# Side-chain changes in a nanobody against a GIY-YIG protein

The target is a bacterial GIY-YIG domain-containing protein.

Target sequence: MRCFLYILKSLKDQEYYIGIAEDVEKRLKQHNAGKTFSTRSRRPFLLIYEEEHPTREAARKREMFLKSYAGVKEKRKIVNRIKNIGL

Starting nanobody, numbered sequentially along its chain: QVQLQESGGGLVQAGGSLRLSCAASEHIFSPTDLGWFRQAPGKEREFVAAILKSDDIPYYADSVKGRFTISRDNAKRTQYLQMSSLKPEDTAVYYCAAVRRRRSGSPPKNLFYWGQGTQVTVSS

Structure prediction before any mutation:
């Protein structure tokens, strides 16, 4: 089953959140409705990036990489590309 | 090609009010995320207010809560930012924004649209 890695921008604190989901639109709605404890206080979120992976395991590996020290440059590259279009 | 056009900016004394308008050339106001951002000289663009498609509820930056109100009129394809109790710190170029998510492609894409901006200047 395909799975997506996604990045949200918190409009409250201007920081980012990385996650994975099979249905990104549904997951974003849950975040903004306050149904996810870890993100409730940071609402609202704007979806700024998503990429598809063939499996949940592949998406998880990508998520772990982007959250790690080894992935800092790649995460910054993605975020800076989004900032260049005004966000 | 979608275009957003802001209007309603100008010079106002502290404590005054202005209403900004943002008209869209197409049907991008539903189901899209809509918002206002501002940029003061020498500063980064910052979030002001938004209505998100996920819950259709207005959200505000802490610095403007209680003073600004965002709304929309789908029939006129226009969103509004009513600004009250204006302060010199609100002086900035205000930008209307919309985010339209294209789901039919692979990978899905977000399409970001910005207006050209309208100057708001609040004098003391």
């Amino acid at each position: 089953m395909r799975c997506f890695l996604y990045i949200l921008k918190s409009l409250k604190d201007q920081e980012y959140y990385i996650g994975i989901a099979e249905d990104v639109e549904k997951r974003l709605k849950q975040h903004n409705a306050g149904k996810t404890f870890s993100t409730r206080s940071r609402r609202p979120f704007l979806l700024i990036y998503e990429e598809e992976h063939p499996t949940r395991e592949a998406a998880r590996k990508r998520e772990m990489f982007l959250k790690s020290y080894a992935g800092v440059k790649e995460k910054r590259k993605i975020v800076n590309r989004i900032k260049n279009i005004g966000l | 090609q979608v275009q957003l056009q802001e209007s309603g900016g100008g010079l106002v004394q502290a404590g005054g009010s202005l209403r900004l308008s943002c008209a869209a050339s197409e049907h991008i106001f539903s189901p899209t995320d809509l918002g206002w951002f501002r940029q003061a000289p020498g500063k980064e663009r910052e979030f002001v207010a938004a209505i998100l498609k996920s819950d259709d509820i207005p959200y505000y930056a802490d610095s403007v809560k209680g003073r600004f109100t965002i709304s929309r009129d789908n029939a006129k394809r226009t969103q509004y930012l009513q600004m009250s109790s204006l302060k010199p710190e609100d002086t900035a170029v205000y930008y209307c924004a919309a985010v339209r998510r294209r789901r039919s492609g692979s990978p899905p894409k977000n399409l970001f649209y910005w207006g050209q901006g309208t100057q708001v200047t609040v004098s003391s």

All structures and binding changes here are a computational model's predictions, not measurements.

## Ser50, Trp59 and Glu101

With serine in place of the binder's Ala50, tryptophan in place of Tyr59 and glutamate in place of Arg101, the predicted effect is negative, so the starting design remains the running best. In that design, CDR2's Tyr59 contacts target Asn32 and Pro44, while CDR3's Arg101 forms salt bridges with target Glu25 and Glu50. Reversing that charge probably causes repulsion, but the mutant cannot be placed reliably.

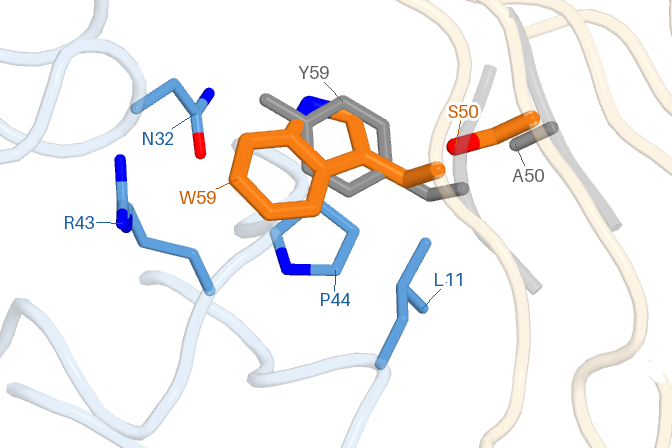
Trp59 and Ser50 near target Leu11, Asn32 and Pro44, with old side chains gray, new ones orange and target residues blue. The close-ups each come from a single predicted structure, whose polar contacts are dashed; the description keeps to bonds found in a majority of the models.

## Asn55, Tyr108 and Leu110

Asparagine in place of Asp55, tyrosine in place of Pro108 and leucine in place of Asn110 leave the modelled interaction about the same and are not kept. Position 110 trades a hydrogen bond to the target's Leu47 backbone for packing against Leu47 and Ile48. This may offset looser contact at 108 and a lost salt bridge from binder Arg103.

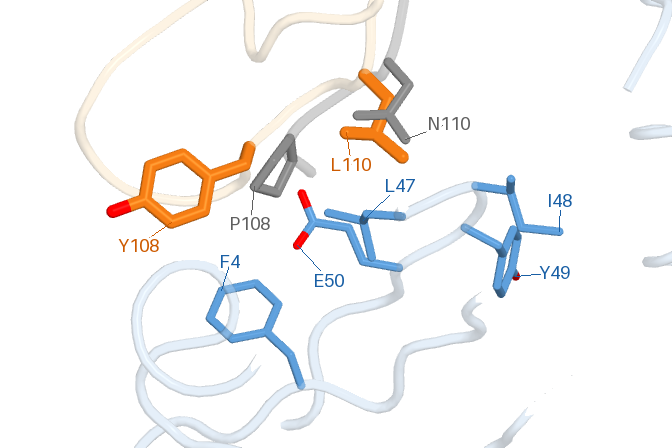
Leu110 and Tyr108 with target Phe4, Leu47, Ile48 and Glu50.

## His110 and Tyr112

Histidine in place of Asn110 with tyrosine in place of Phe112 is computed to be roughly neutral and is set aside. His110 hydrogen-bonds to target Glu50, and Tyr112 to the target's Ile48 backbone. New hydrogen bonds may only repay the cost of stripping water from polar groups.

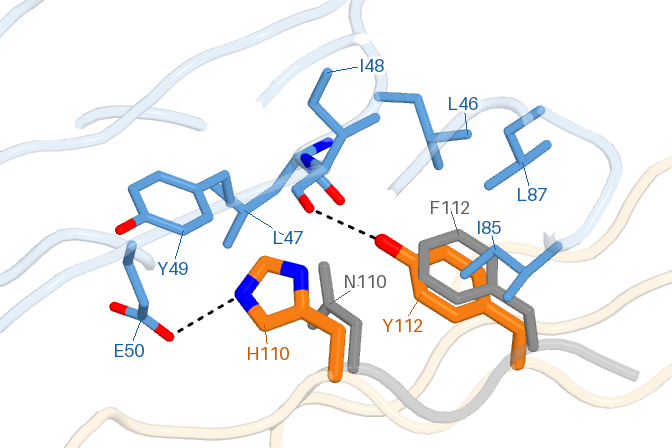
Tyr112 and His110 with target Ile48, Glu50, Ile85 and Leu87.

## Lys103 and Leu108

Lysine in place of Arg103 and leucine in place of Pro108 have little predicted effect and are dropped. Position 103 loses its salt bridge to target Glu25, and 108 its packing against target Phe4 and Glu50. Those contacts appear dispensable.

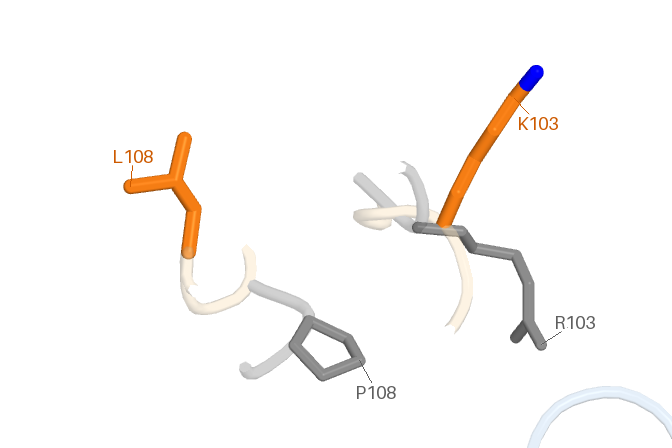
Leu108 and Lys103, with the old binder overlaid on the new pose and no target residue near enough to draw.

## Phe52 and Tyr55

The modelled interaction gets weaker with phenylalanine in place of Leu52 and tyrosine in place of Asp55. Leu52 rests against target Pro44, while Asp55 only grazes target Asn32. Two large rings may crowd CDR2, although there is no dependable pose to confirm it.

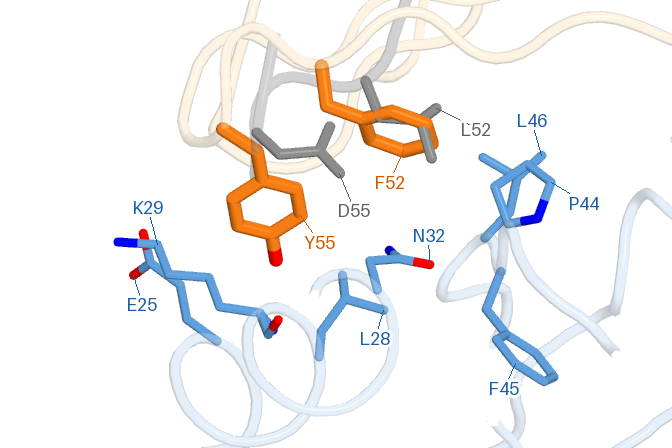
Phe52 and Tyr55 with target Lys29, Asn32 and Pro44.

## Ser108, Gln109 and Thr110

With serine in place of Pro108, glutamine in place of Lys109 and threonine in place of Asn110, the modelled interaction gets much stronger. This mutant becomes the running best.

The pose shifts, and position 108 exchanges packing against target Phe4 and Glu50 for a backbone hydrogen bond to target Arg81. Where Asn110 bonded to the target's Leu47 backbone, Thr110 packs against target Ile48 and bonds to the backbones of both Ile48 and Lys83, bridging a strand and a loop. Removing proline frees a backbone NH, and removing lysine may ease the approach to the basic Arg81 and Lys83. No single change can be given the credit.

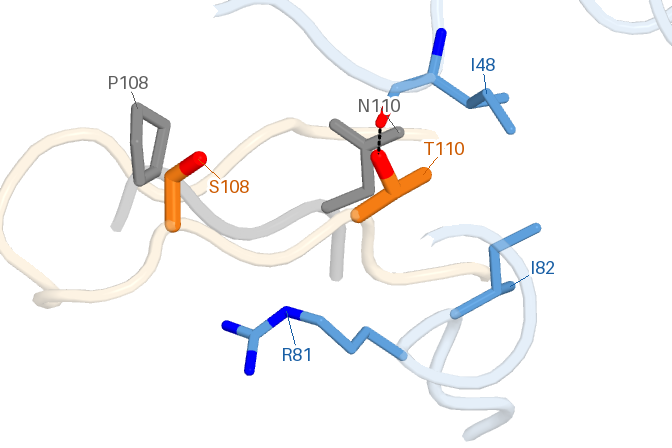
Thr110 and Ser108 with target Ile48, Arg81 and Ile82, the old binder overlaid.

## Ala107, Gly108 and Ala111

Alanine in place of Pro107, glycine in place of Ser108 and alanine in place of Leu111 are computed to be very unfavorable. CDR3 gains backbone bonds to the target's strand, but loses Leu111's packing against target Lys83 and Ile85, along with two backbone bonds to Lys83. Strand contacts apparently cannot make up for a looser hold on that loop.

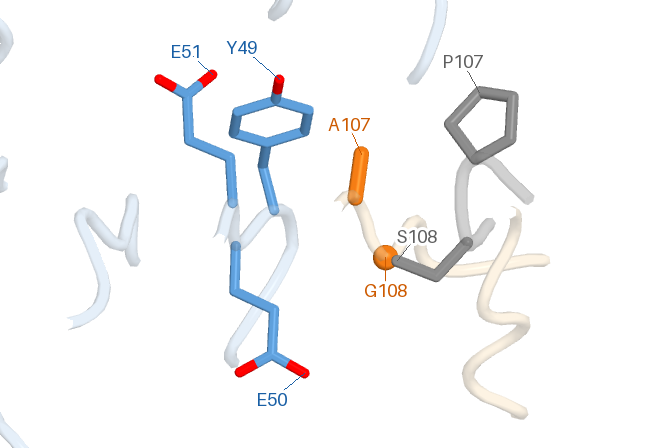
Gly108 and Ala107 with target Tyr49, Glu50 and Glu51, the old binder overlaid.

## Met59, Glu109 and Asp112

For methionine in place of Tyr59, glutamate in place of Gln109 and aspartate in place of Phe112, the predicted effect is strongly negative. In the running best, Phe112 lies against target Leu46, Ile82 and Asn84 and pairs its backbone with target Lys83 and Ile85. A small charged group probably suits this largely hydrophobic patch poorly, though the mutant's pose is uncertain.

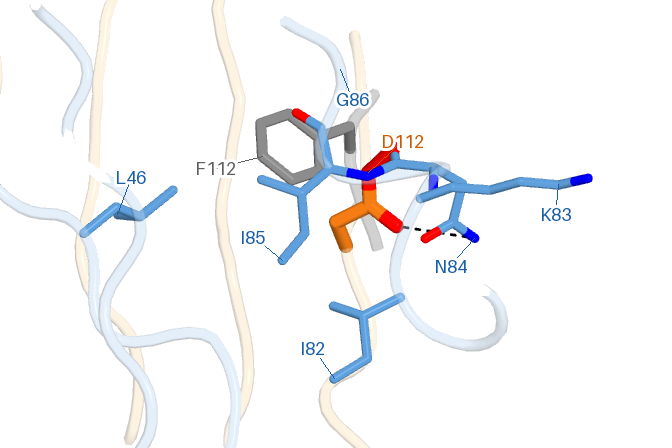
Asp112 with target Leu46, Ile82, Asn84 and Ile85.

## Val54 and Ile111

Valine in place of Ser54 and isoleucine in place of Leu111 have a positive predicted effect, and both join the running best. Ser54 touched target Leu28 and hydrogen-bonded to Lys29, whereas valine packs against Glu25, Leu28 and Lys29 of that helix. Ile111 keeps leucine's partners, so the added nonpolar surface at 54 is a plausible, though unisolated, explanation.

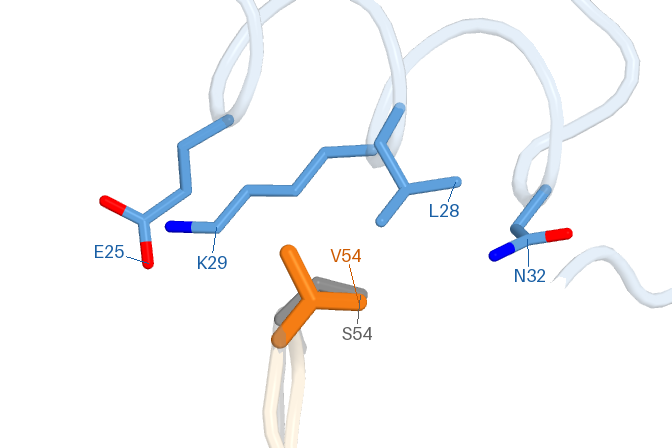
Val54 with target Glu25, Leu28, Lys29 and Asn32.

## Pro101 and Lys107

The modelled interaction gets much weaker with proline in place of Arg101 and lysine in place of Pro107. Arginine lay along target Leu47 and Ile48 and paired with Glu50, while proline makes no lasting contact and may distort CDR3. Position 107 also moves from target Arg81 to Tyr49 and Glu51.

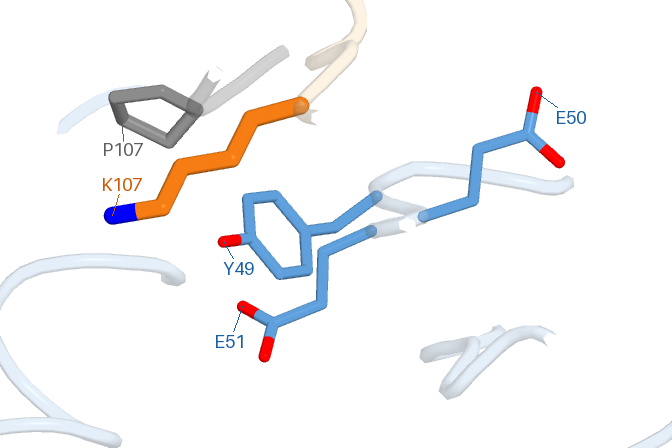
Lys107 with target Tyr49, Glu50 and Glu51, the old binder overlaid.

## Leu59, Gln108 and Glu109

Leucine in place of Tyr59, glutamine in place of Ser108 and glutamate in place of Gln109 are computed to be unfavorable. Leu59 keeps tyrosine's partners, and Gln108 engages target Tyr49 and Glu50. The cost may lie nearby, where binder Arg103 loses its salt bridge to target Glu50 and Thr110 its packing against target Ile48.

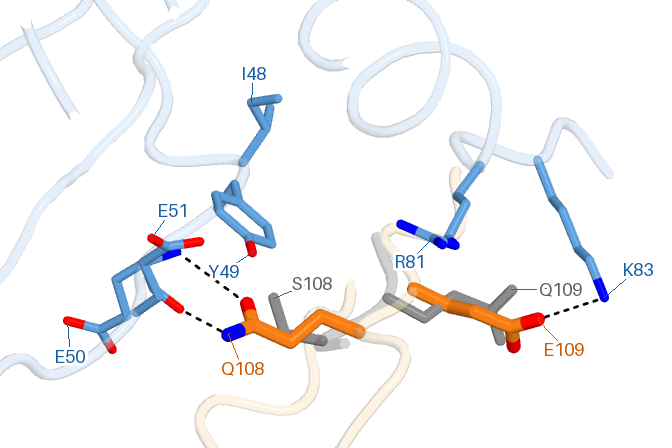
Gln108 and Glu109 with target Tyr49, Glu50, Arg81 and Lys83.

## Ile107 and Val109

With isoleucine in place of Pro107 and valine in place of Gln109, the prediction hardly moves, and the running best stands. Position 107 leaves target Arg81 for Tyr49 and Glu51, and binder Ser106 pairs backbones with target Glu52. Losing the salt bridge from binder Arg103 may cancel these gains.

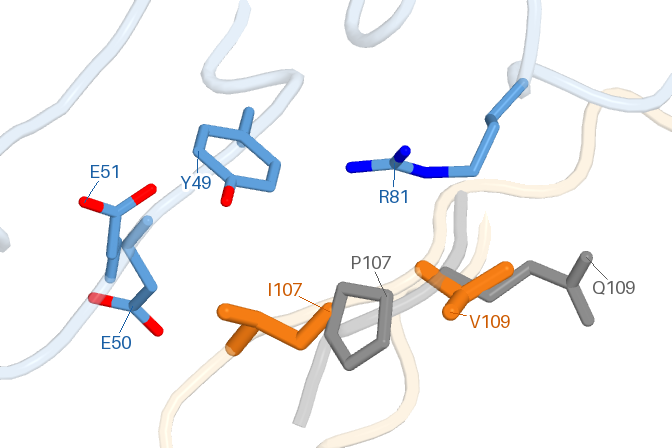
Ile107 and Val109 with target Tyr49, Glu51 and Arg81, the old binder overlaid.

## Phe52 and Ile59

The predicted effect of phenylalanine in place of Leu52 and isoleucine in place of Tyr59 is strongly negative. Tyr59 packs against target Asn32 and Pro44, which Leu52 only brushes. The new shapes may fit poorly, but without a trustworthy pose the contacts cannot settle this.

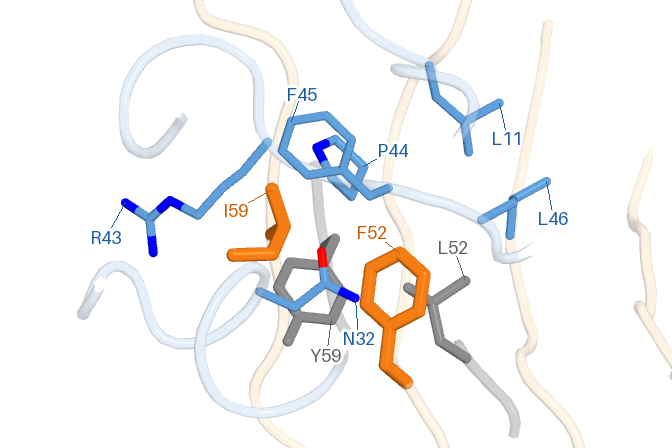
Phe52 and Ile59 with target Leu11, Asn32 and Pro44.

## Gln52 and Asp112

Glutamine in place of Leu52 with aspartate in place of Phe112 is computed to be highly unfavorable. No reliable pose emerges. Both mutants carrying Asp112 fare badly, which suggests that the ring's packing against target Leu46 and Ile82 matters, though neither tests it alone.

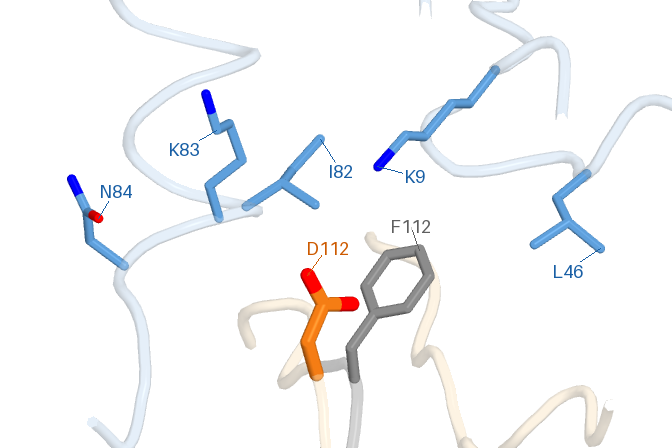
Asp112 with target Lys9, Leu46, Ile82 and Asn84.

## Ile107 and Phe113

With isoleucine in place of Pro107 and phenylalanine in place of Tyr113, the modelled interaction gets stronger, and both changes enter the running best. Position 107 moves from target Arg81 to Tyr49, and Ser106 again pairs with target Glu52. Phe113 sheds a hydroxyl while staying against target Ile85.

Ile107 was neutral alongside Val109. The difference may therefore come from Phe113, or from keeping Gln109, which now packs against target Tyr49.

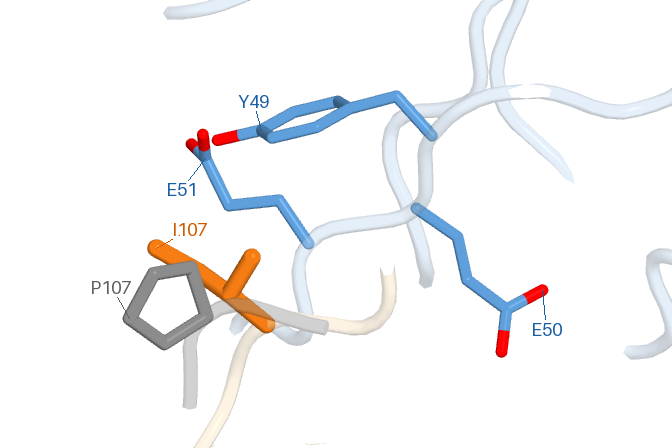
Ile107 with target Tyr49, Glu50 and Glu51, the old binder overlaid.

## Phe59, Ser101 and Leu113

Phenylalanine in place of Tyr59, serine in place of Arg101 and leucine in place of Phe113 have a large negative predicted effect. Phe59 still meets target Pro44, but position 101 loses target Leu47 and position 113 loses target Ile85. The smaller side chains probably fall short of their partners.

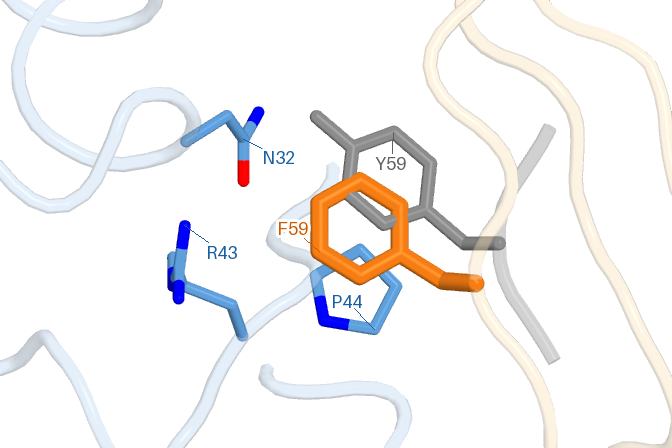
Phe59 with target Asn32, Arg43 and Pro44.

## Ile52, Pro55 and His112

The modelled interaction gets far weaker with isoleucine in place of Leu52, proline in place of Asp55 and histidine in place of Phe112. His112 keeps target Leu46 and Asn84 but loses Ile48, Ile82 and both backbone bonds to the target's loop. A smaller, polar ring seems a poor substitute, although the CDR2 changes may contribute.

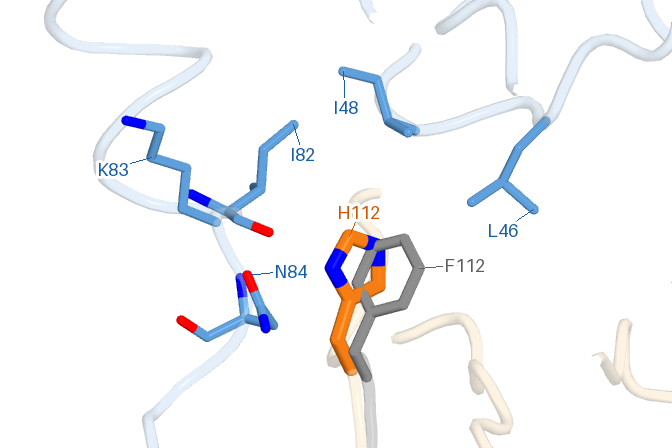
His112 with target Leu46, Ile48, Ile82 and Asn84.

## The resulting design and the target's preferences

The best design overall carries Val54, Ile107, Ser108, Gln109, Thr110, Ile111 and Phe113. Its interface is modelled with confidence, and its predicted interaction is much stronger than the starting design's.

Final sequence: QVQLQESGGGLVQAGGSLRLSCAASEHIFSPTDLGWFRQAPGKEREFVAAILKVDDIPYYADSVKGRFTISRDNAKRTQYLQMSSLKPEDTAVYYCAAVRRRRSGSISQTIFFWGQGTQVTVSS

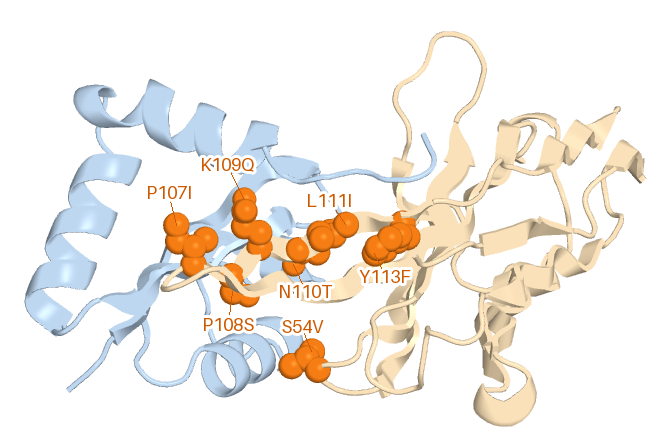
The final complex, with the target pale blue, the binder pale orange and side chains that differ from the start as orange spheres.

The predictions favor a CDR3 that hydrogen-bonds to the backbones of both the target's Leu47–Glu52 strand and its Ile82–Leu87 loop. Along the strand, they favor hydrophobic Ile107, small polar Ser108 and Thr110, and neutral Gln109. Against the loop, they favor a branched hydrophobic side chain at 111 and phenyl rings at 112 and 113. Arginine at 101 offers reach and positive charge near the target's glutamates, while in CDR2 Val54 suits the target's helix and Tyr59 covers its Pro44.

Because the changes come in groups, each preference is an inference. With that caution, the predictions argue against aspartate or histidine at 112, glutamate at 109, smaller side chains at 111 or 113, and replacing Leu52, Tyr59 or Arg101.